# Fitting a minibinder to the helical face of a DUF4296 protein

The site on this DUF4296 domain-containing protein from Catalimonadaceae poses a mixed chemical problem. A binder has to cover exposed methionines, leucines and aromatic rings while accommodating the histidine and acidic side chains scattered among them. All structures and binding outcomes here are computed predictions, and none has been measured.

Target sequence: MRNLVIYFLIICFTGFACNTPDELIQRPANLLSKKQMTSLLIDLHLAEAKMSYTNVRSADSLEMLYRNYEYAIFEEHGVTDSAYFRSYEYYLDHMEQMEEIYTAVVDSFSVMNSQEKAKDLEIANR

Starting minibinder, 76 residues: MSEELIKKAIDNAFERIDEFFERLEELTKNNPDRPEVVKAAREAFPSTYKSSKDDIDSLLDALRLLFSLFRYILKN

Backbone model:
Amino acid sequence: MRNLVIYFLIICFTGFACNTPDELIQRPANLLSKKQMTSLLIDLHLAEAKMSYTNVRSADSLEMLYRNYEYAIFEEHGVTDSAYFRSYEYYLDHMEQMEEIYTAVVDSFSVMNSQEKAKDLEIANR
Amino acid sequence: MSEELIKKAIDNAFERIDEFFERLEELTKNNPDRPEVVKAAREAFPSTYKSSKDDIDSLLDALRLLFSLFRYILKN
């Protein structure tokens, strides 16, 4: 049975291949800021969550659907997929900065959850 | 549906934690004390997730504690 880890590893392997042959172990030229990464990761995690609620049963169709969401997110943020994946790999090598990014992601989910609770209470009281 | 979506997004963020533990193990492998601390944290984390998974606020608190631990490990 295929799983999302295998697909994720294939994507990372393609990115690793680009990084390994022709990249120094230095900061990439188009490194996305921590704020940009935070915003992208929030949207990407939400898009990934949407995939869990689809009735699409084909792995190929599911991959195409997620890729469409991913494209829309990258376009909305004005970034390329290569800039995102190279920045992700950079921050993995600099975990103190990745920790800051994901703390901000968690804080954003906390705010979203509080807003949904307040909205639900308002509806219930009317 | 929005609360279910937010919870699922948080669950997916938890899936990234194992990748972060793998990176932490590599970054700390030459420190005498850090690999044991990282390994202990990695072994304890599934229990923490399991006890928190039914309440979004508990999940968010667990993630915050985890990232605070990462910061501690990386500074020392």

The binder meets the target mainly through helices 1 and 3. Each step modifies the current lead, meaning the best design so far, and is compared with it. Substitutions carry forward only when the step ranks higher.

## The central contacts of helices 1 and 3

Step 1 is N12S+F70M. Binder N12 rests against target E48, while F70 only grazes target M95 and E99. The pair comes out ahead in the prediction and becomes the current lead. S12 hydrogen-bonds to target H45 and E48, whereas M70 remains marginal. The new bonds are the likelier explanation, though neither substitution is tested alone.

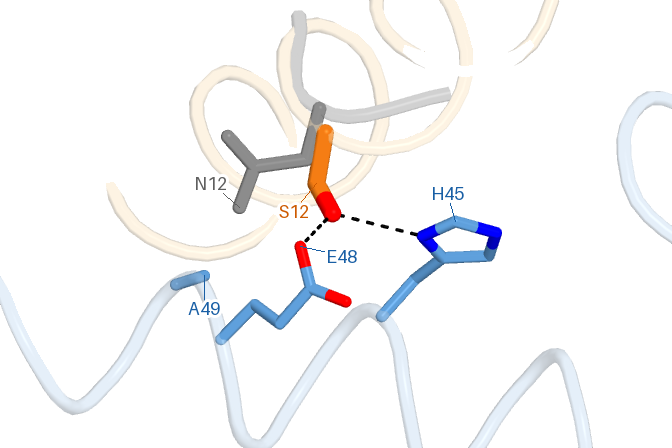
N12S near target H45, E48 and A49, with the old side chain gray, the new one orange and target residues blue. In every panel, a dashed line is a polar contact in that particular model; the discussion ignores those that don't recur across predictions.

Step 2, L60R+F67Y, changes a leucine touching target S110 and a phenylalanine lying against target E99, Y102 and V106. It ranks lower. The pose shifts, R60 forms a salt bridge with target D107, and Y67 leaves Y102 and V106 to sit by E96 and E99. Giving up that nonpolar contact may cost more than the bridge returns.

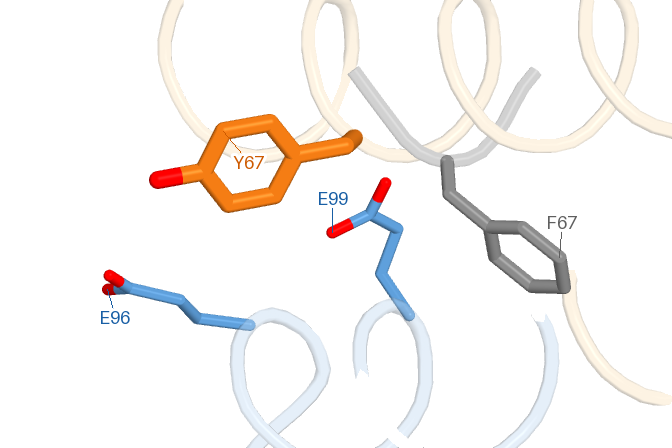
F67Y with target E96 and E99, the old binder overlaid on the new pose.

In step 3, L27M+D57N, the leucine touches target M95, and the aspartate bonds to target N113 and pairs with K117. The prediction is essentially unchanged. The M95 and N113 contacts survive, so the lost salt bridge appears dispensable.

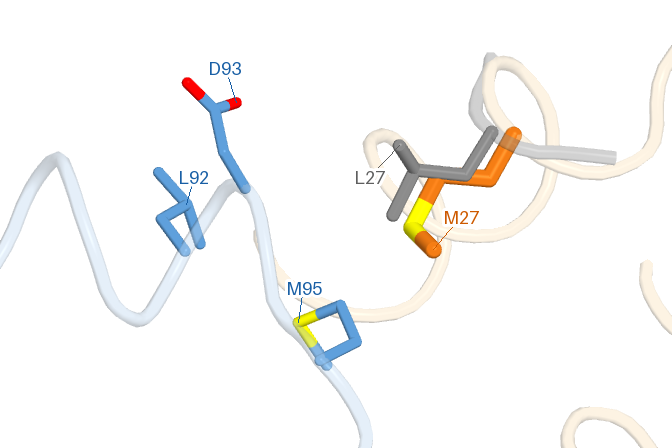
L27M beside target L92, D93 and M95.

Step 4 tries S12T+E19L. Binder S12 hydrogen-bonds to target H45 and E48, and E19 to target Y88. The variant scores about level with the current lead. T12 keeps the bond to H45, while those to E48 and Y88 disappear, suggesting that they matter less.

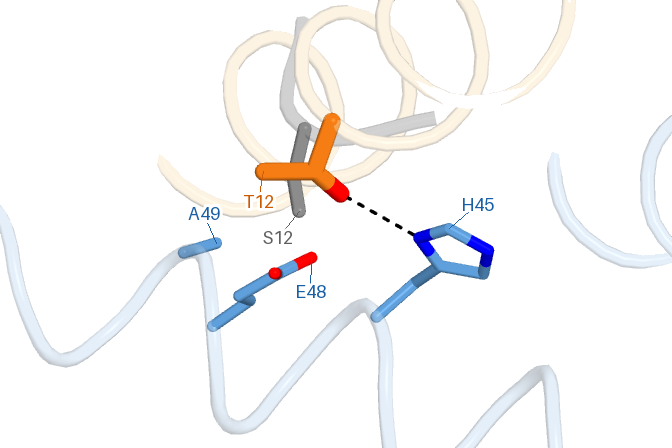
S12T among target H45, E48 and A49.

## Around target F109 and N113

Step 5 combines E3M+I56F. Binder E3 sits near the like charge of target D120, and I56 touches target N113. The design comes out behind in the prediction. M3 now lies along target N113, E116 and K117, and F56 still meets N113. Removing a repulsion looks helpful, so the contacts leave this result unexplained.

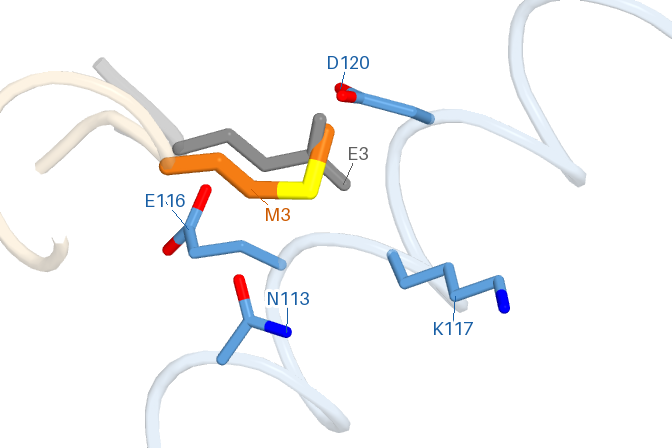
E3M with target N113, E116, K117 and D120.

Step 6, I56F+D57S, replaces two neighbors of target N113, including the partner of K117. It scores below the current lead. F56 moves to target V106, F109 and S110, while S57 makes no lasting contact. Both designs containing F56 fall behind, which hints that the ring fits poorly without isolating its effect.

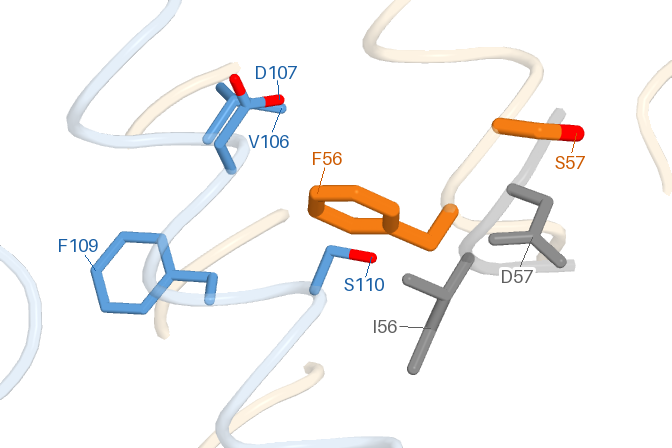
I56F+D57S near target V106, D107, F109 and S110, the old binder overlaid on the new pose.

Step 7 makes K8R+I10Y, where the lysine lies against target A49 and S52 and the isoleucine against F109. This ranks far lower. R8 gains a hydrogen bond to S52 and Y10 one to the backbone of target S110, but binder R16, E19 and R64 lose contacts. Accommodating the larger side chains may disturb the rest of the interface.

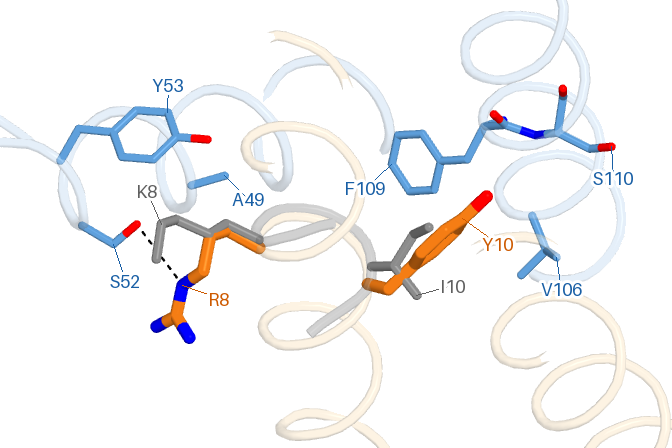
K8R+I10Y with target A49, S52, Y53, V106, F109 and S110.

## The H45 and Y102 surface and its flanks

Step 8 is L5V+R16A. Binder L5 covers target L46, A49 and K50, while R16 touches H45 and hydrogen-bonds to Y88. The result scores below the current lead. V5 meets only target Y53, and A16 only Y102. Shortening both side chains probably leaves too much surface uncovered, particularly around H45.

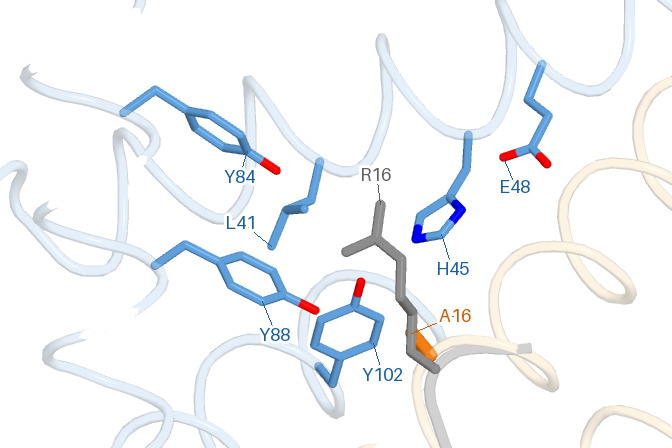
R16A amid target L41, H45, E48, Y84, Y88 and Y102.

Step 9, A13E+F67L, alters the alanine against target H45 and the ring over E99, Y102 and V106. The pair ranks lower. L67 retains Y102 and V106, while E13 hydrogen-bonds to H45 and binder A9 and S12 lose hold of that histidine. The glutamate plausibly displaces a better arrangement.

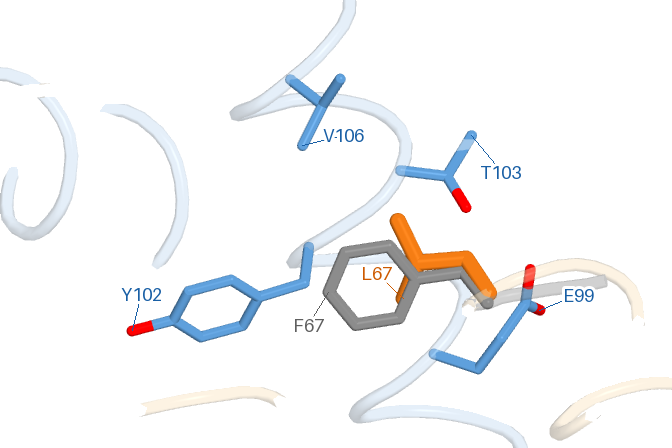
F67L with target E99, Y102, T103 and V106, the old binder overlaid on the new pose.

Step 10 brings S12Q+L63F, changing the serine bonded to target H45 and E48 and a leucine on V106. It comes out behind in the prediction. F63 stays on V106, but Q12 bonds to the backbone of target E48 and A49. Glutamine may be too long to engage H45 from here.

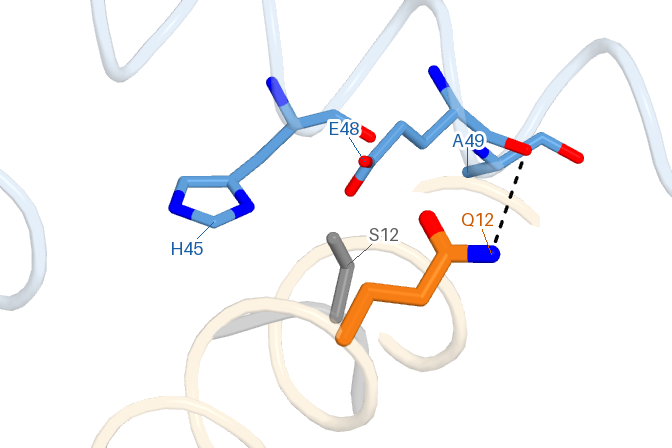
S12Q beside target H45, E48 and A49.

In step 11, E3Q+R23Y, the glutamate is near target D120, and the arginine touches L92 and forms a salt bridge with D93. The variant scores below the current lead. Q3 bonds to target N113, and Y23 exchanges the bridge for a hydrogen bond. The missing charge, along with contacts lost at target Y88, L92 and M95, may be responsible.

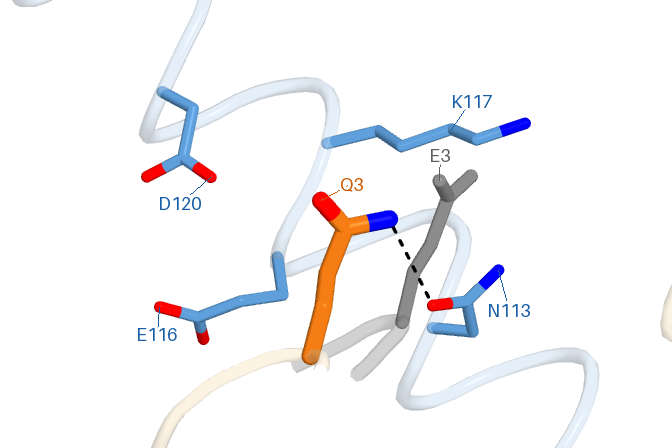
E3Q near target N113, E116, K117 and D120, the old binder overlaid on the new pose.

Step 12 applies A13S+L24A to residues touching target H45 and M95, respectively. It ranks lower. S13 only brushes the target, and both A24 and binder L27 lose M95. Thinner nonpolar coverage is a reasonable explanation.

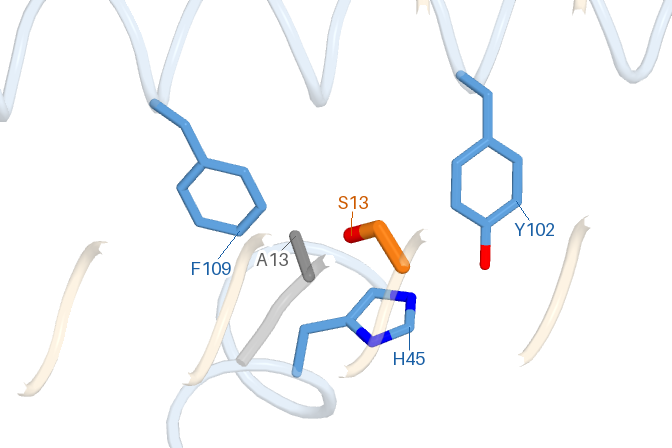
A13S with target H45, Y102 and F109.

Step 13 is R34K+F67L. Binder R34, on helix 2, has no persistent target contact, while F67 covers target E99, Y102 and V106. This scores above the current lead and replaces it. K34 stays off the target, L67 keeps the ring's partners, and binder R16 and I17 reach Y102. The smaller leucine may let helix 1 settle closer, which would point to A13E as the trouble in step 9, although K34 could also contribute.

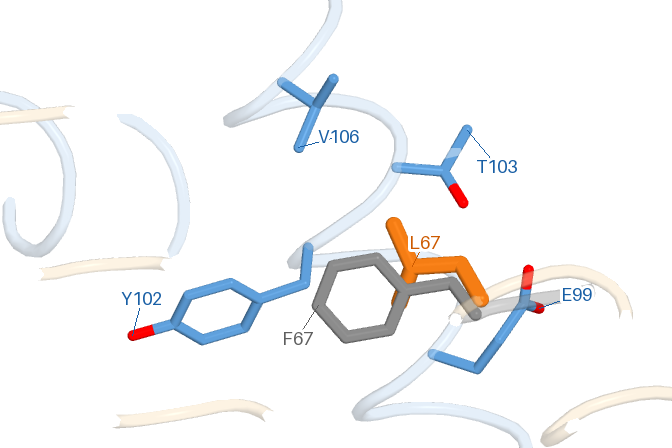
F67L against target E99, Y102, T103 and V106, the old binder overlaid on the new pose.

## Outer positions and the ends of the interface

Step 14, D33E+L65M, changes a loop residue and a helix 3 residue, neither in regular contact with the target. The ranking hardly moves. The replacements also stay clear, as one might expect of conservative changes outside the interface.

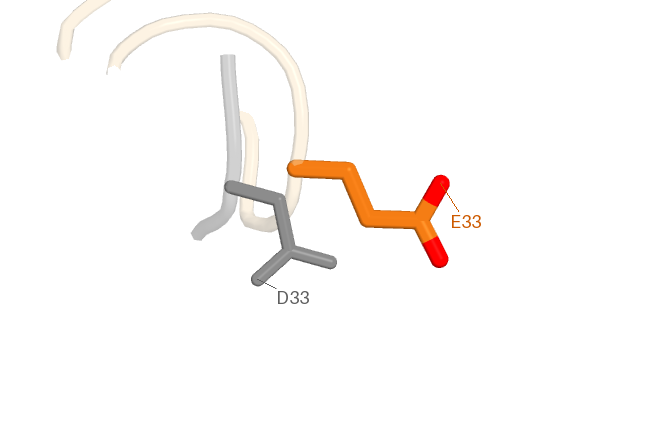
D33E with no target residue close enough to draw, the old binder overlaid on the new pose.

Step 15 tests L5V+D33V. Binder L5 now spans target L46, A49, K50 and Y53, and D33 is off the interface. The prediction is about even. V5 keeps only K50 and Y53, so this position seems tolerant, making R16A the stronger suspect in step 8.

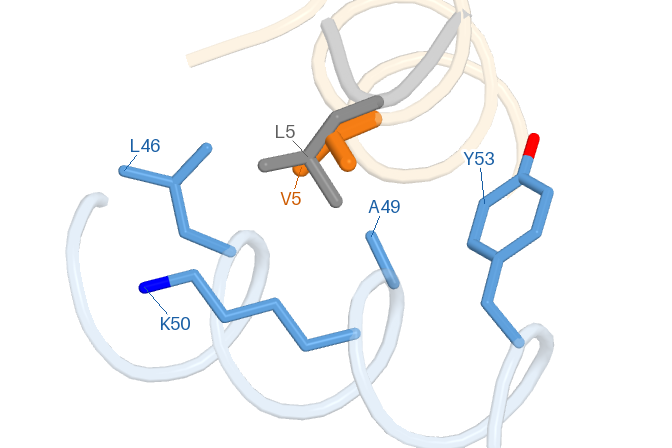
L5V beside target L46, A49, K50 and Y53.

Step 16, L60T+M70N, replaces the leucine at target S110 and the methionine now resting on M95 and E99. It comes out far behind in the prediction. The pose shifts, T60 merely skims target V106, and N70 keeps only M95, while helix 1 loses contacts with Y102 and D93. Both polar replacements of L60 accompany a shifted pose, so this leucine may help seat helix 3.

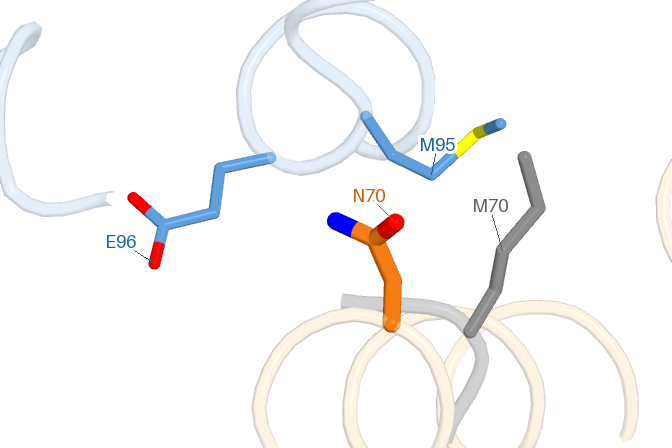
M70N with target M95 and E96, the old binder overlaid on the new pose.

In step 17, I56R+I73V, the first isoleucine touches target N113 and the second has no regular target partner. The design roughly ties with the current lead. R56 adds a hydrogen bond to N113, perhaps worth little because water can satisfy the same groups.

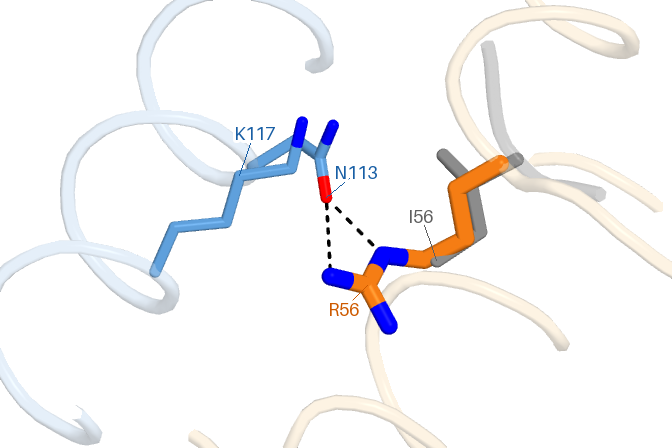
I56R near target N113 and K117.

Step 18 introduces L5W+Y72I. Binder L5 lies across target L46, A49, K50 and Y53, whereas Y72 does not engage the target. The two designs rank about equally. W5 keeps most of these contacts and bonds to the L46 backbone, suggesting room for bulk but little reward for it.

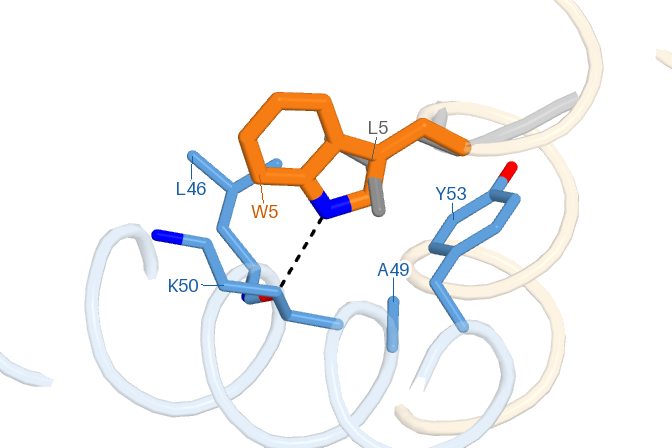
L5W among target L46, A49, K50 and Y53.

## The patch at target M95 and M98

Step 19 is I17L+F20L. Binder I17 touches target Y102, and F20 contacts L92, M95, M98 and Y102. The pair ranks higher and is kept. L17 leaves the interface, L20 retains all but L92, and binder L60 and R64 gain contacts with target F109 and S110, respectively. Less bulk at position 20 may help both helices seat, though the substitutions cannot be separated.

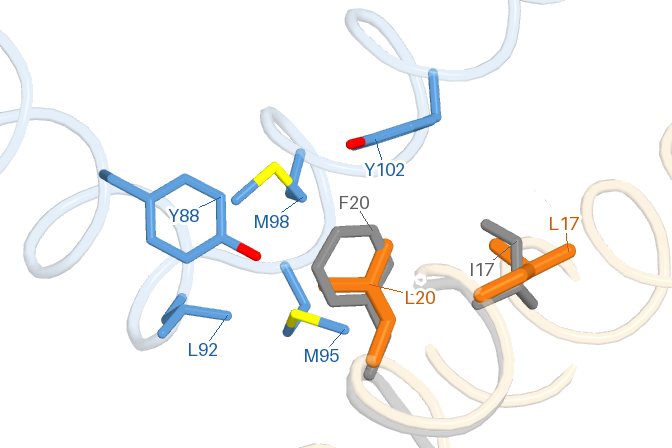
I17L+F20L with target Y88, L92, M95, M98 and Y102.

## The whole interface

The best design carries N12S+I17L+F20L+R34K+F67L+F70M. It ranks far higher than the start, and its interface is predicted with confidence.

Final sequence: MSEELIKKAIDSAFERLDELFERLEELTKNNPDKPEVVKAAREAFPSTYKSSKDDIDSLLDALRLLLSLMRYILKN

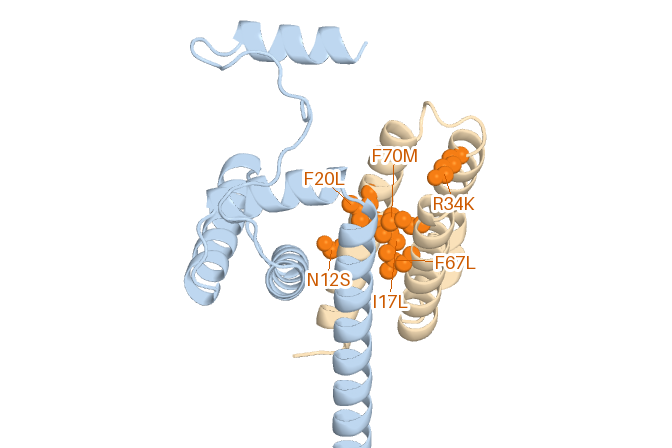
The final complex, with the target pale blue, the binder pale orange and side chains that differ from the start as orange spheres.

The predictions favor a center of medium-sized aliphatic side chains. Binder L20 covers target M95, M98 and Y102, L67 meets Y102, T103 and V106, and L60 lies on F109 and S110, with binder L63 and M70 extending the surface. Leucine replaces phenylalanine in two advancing steps, although every substitution arrives with a partner, so individual credit remains an inference.

Around target H45, the favored arrangement is a small hydroxyl side chain at binder position 12, alanine at 13 and arginine at 16. Binder R16, R23, R64 and R71 answer the target's acidic E48, D93, D107 and E99, respectively. Binder position 5 accepts nonpolar residues of quite different sizes.

The same predictions argue against polar residues at binder positions 13 and 60, a long side chain at 12, truncation at 16 or 24, and aromatic rings at 10, 23, 56 or 63. An added hydrogen bond or salt bridge is unlikely to improve predicted binding if it unsettles the fit of the two helices.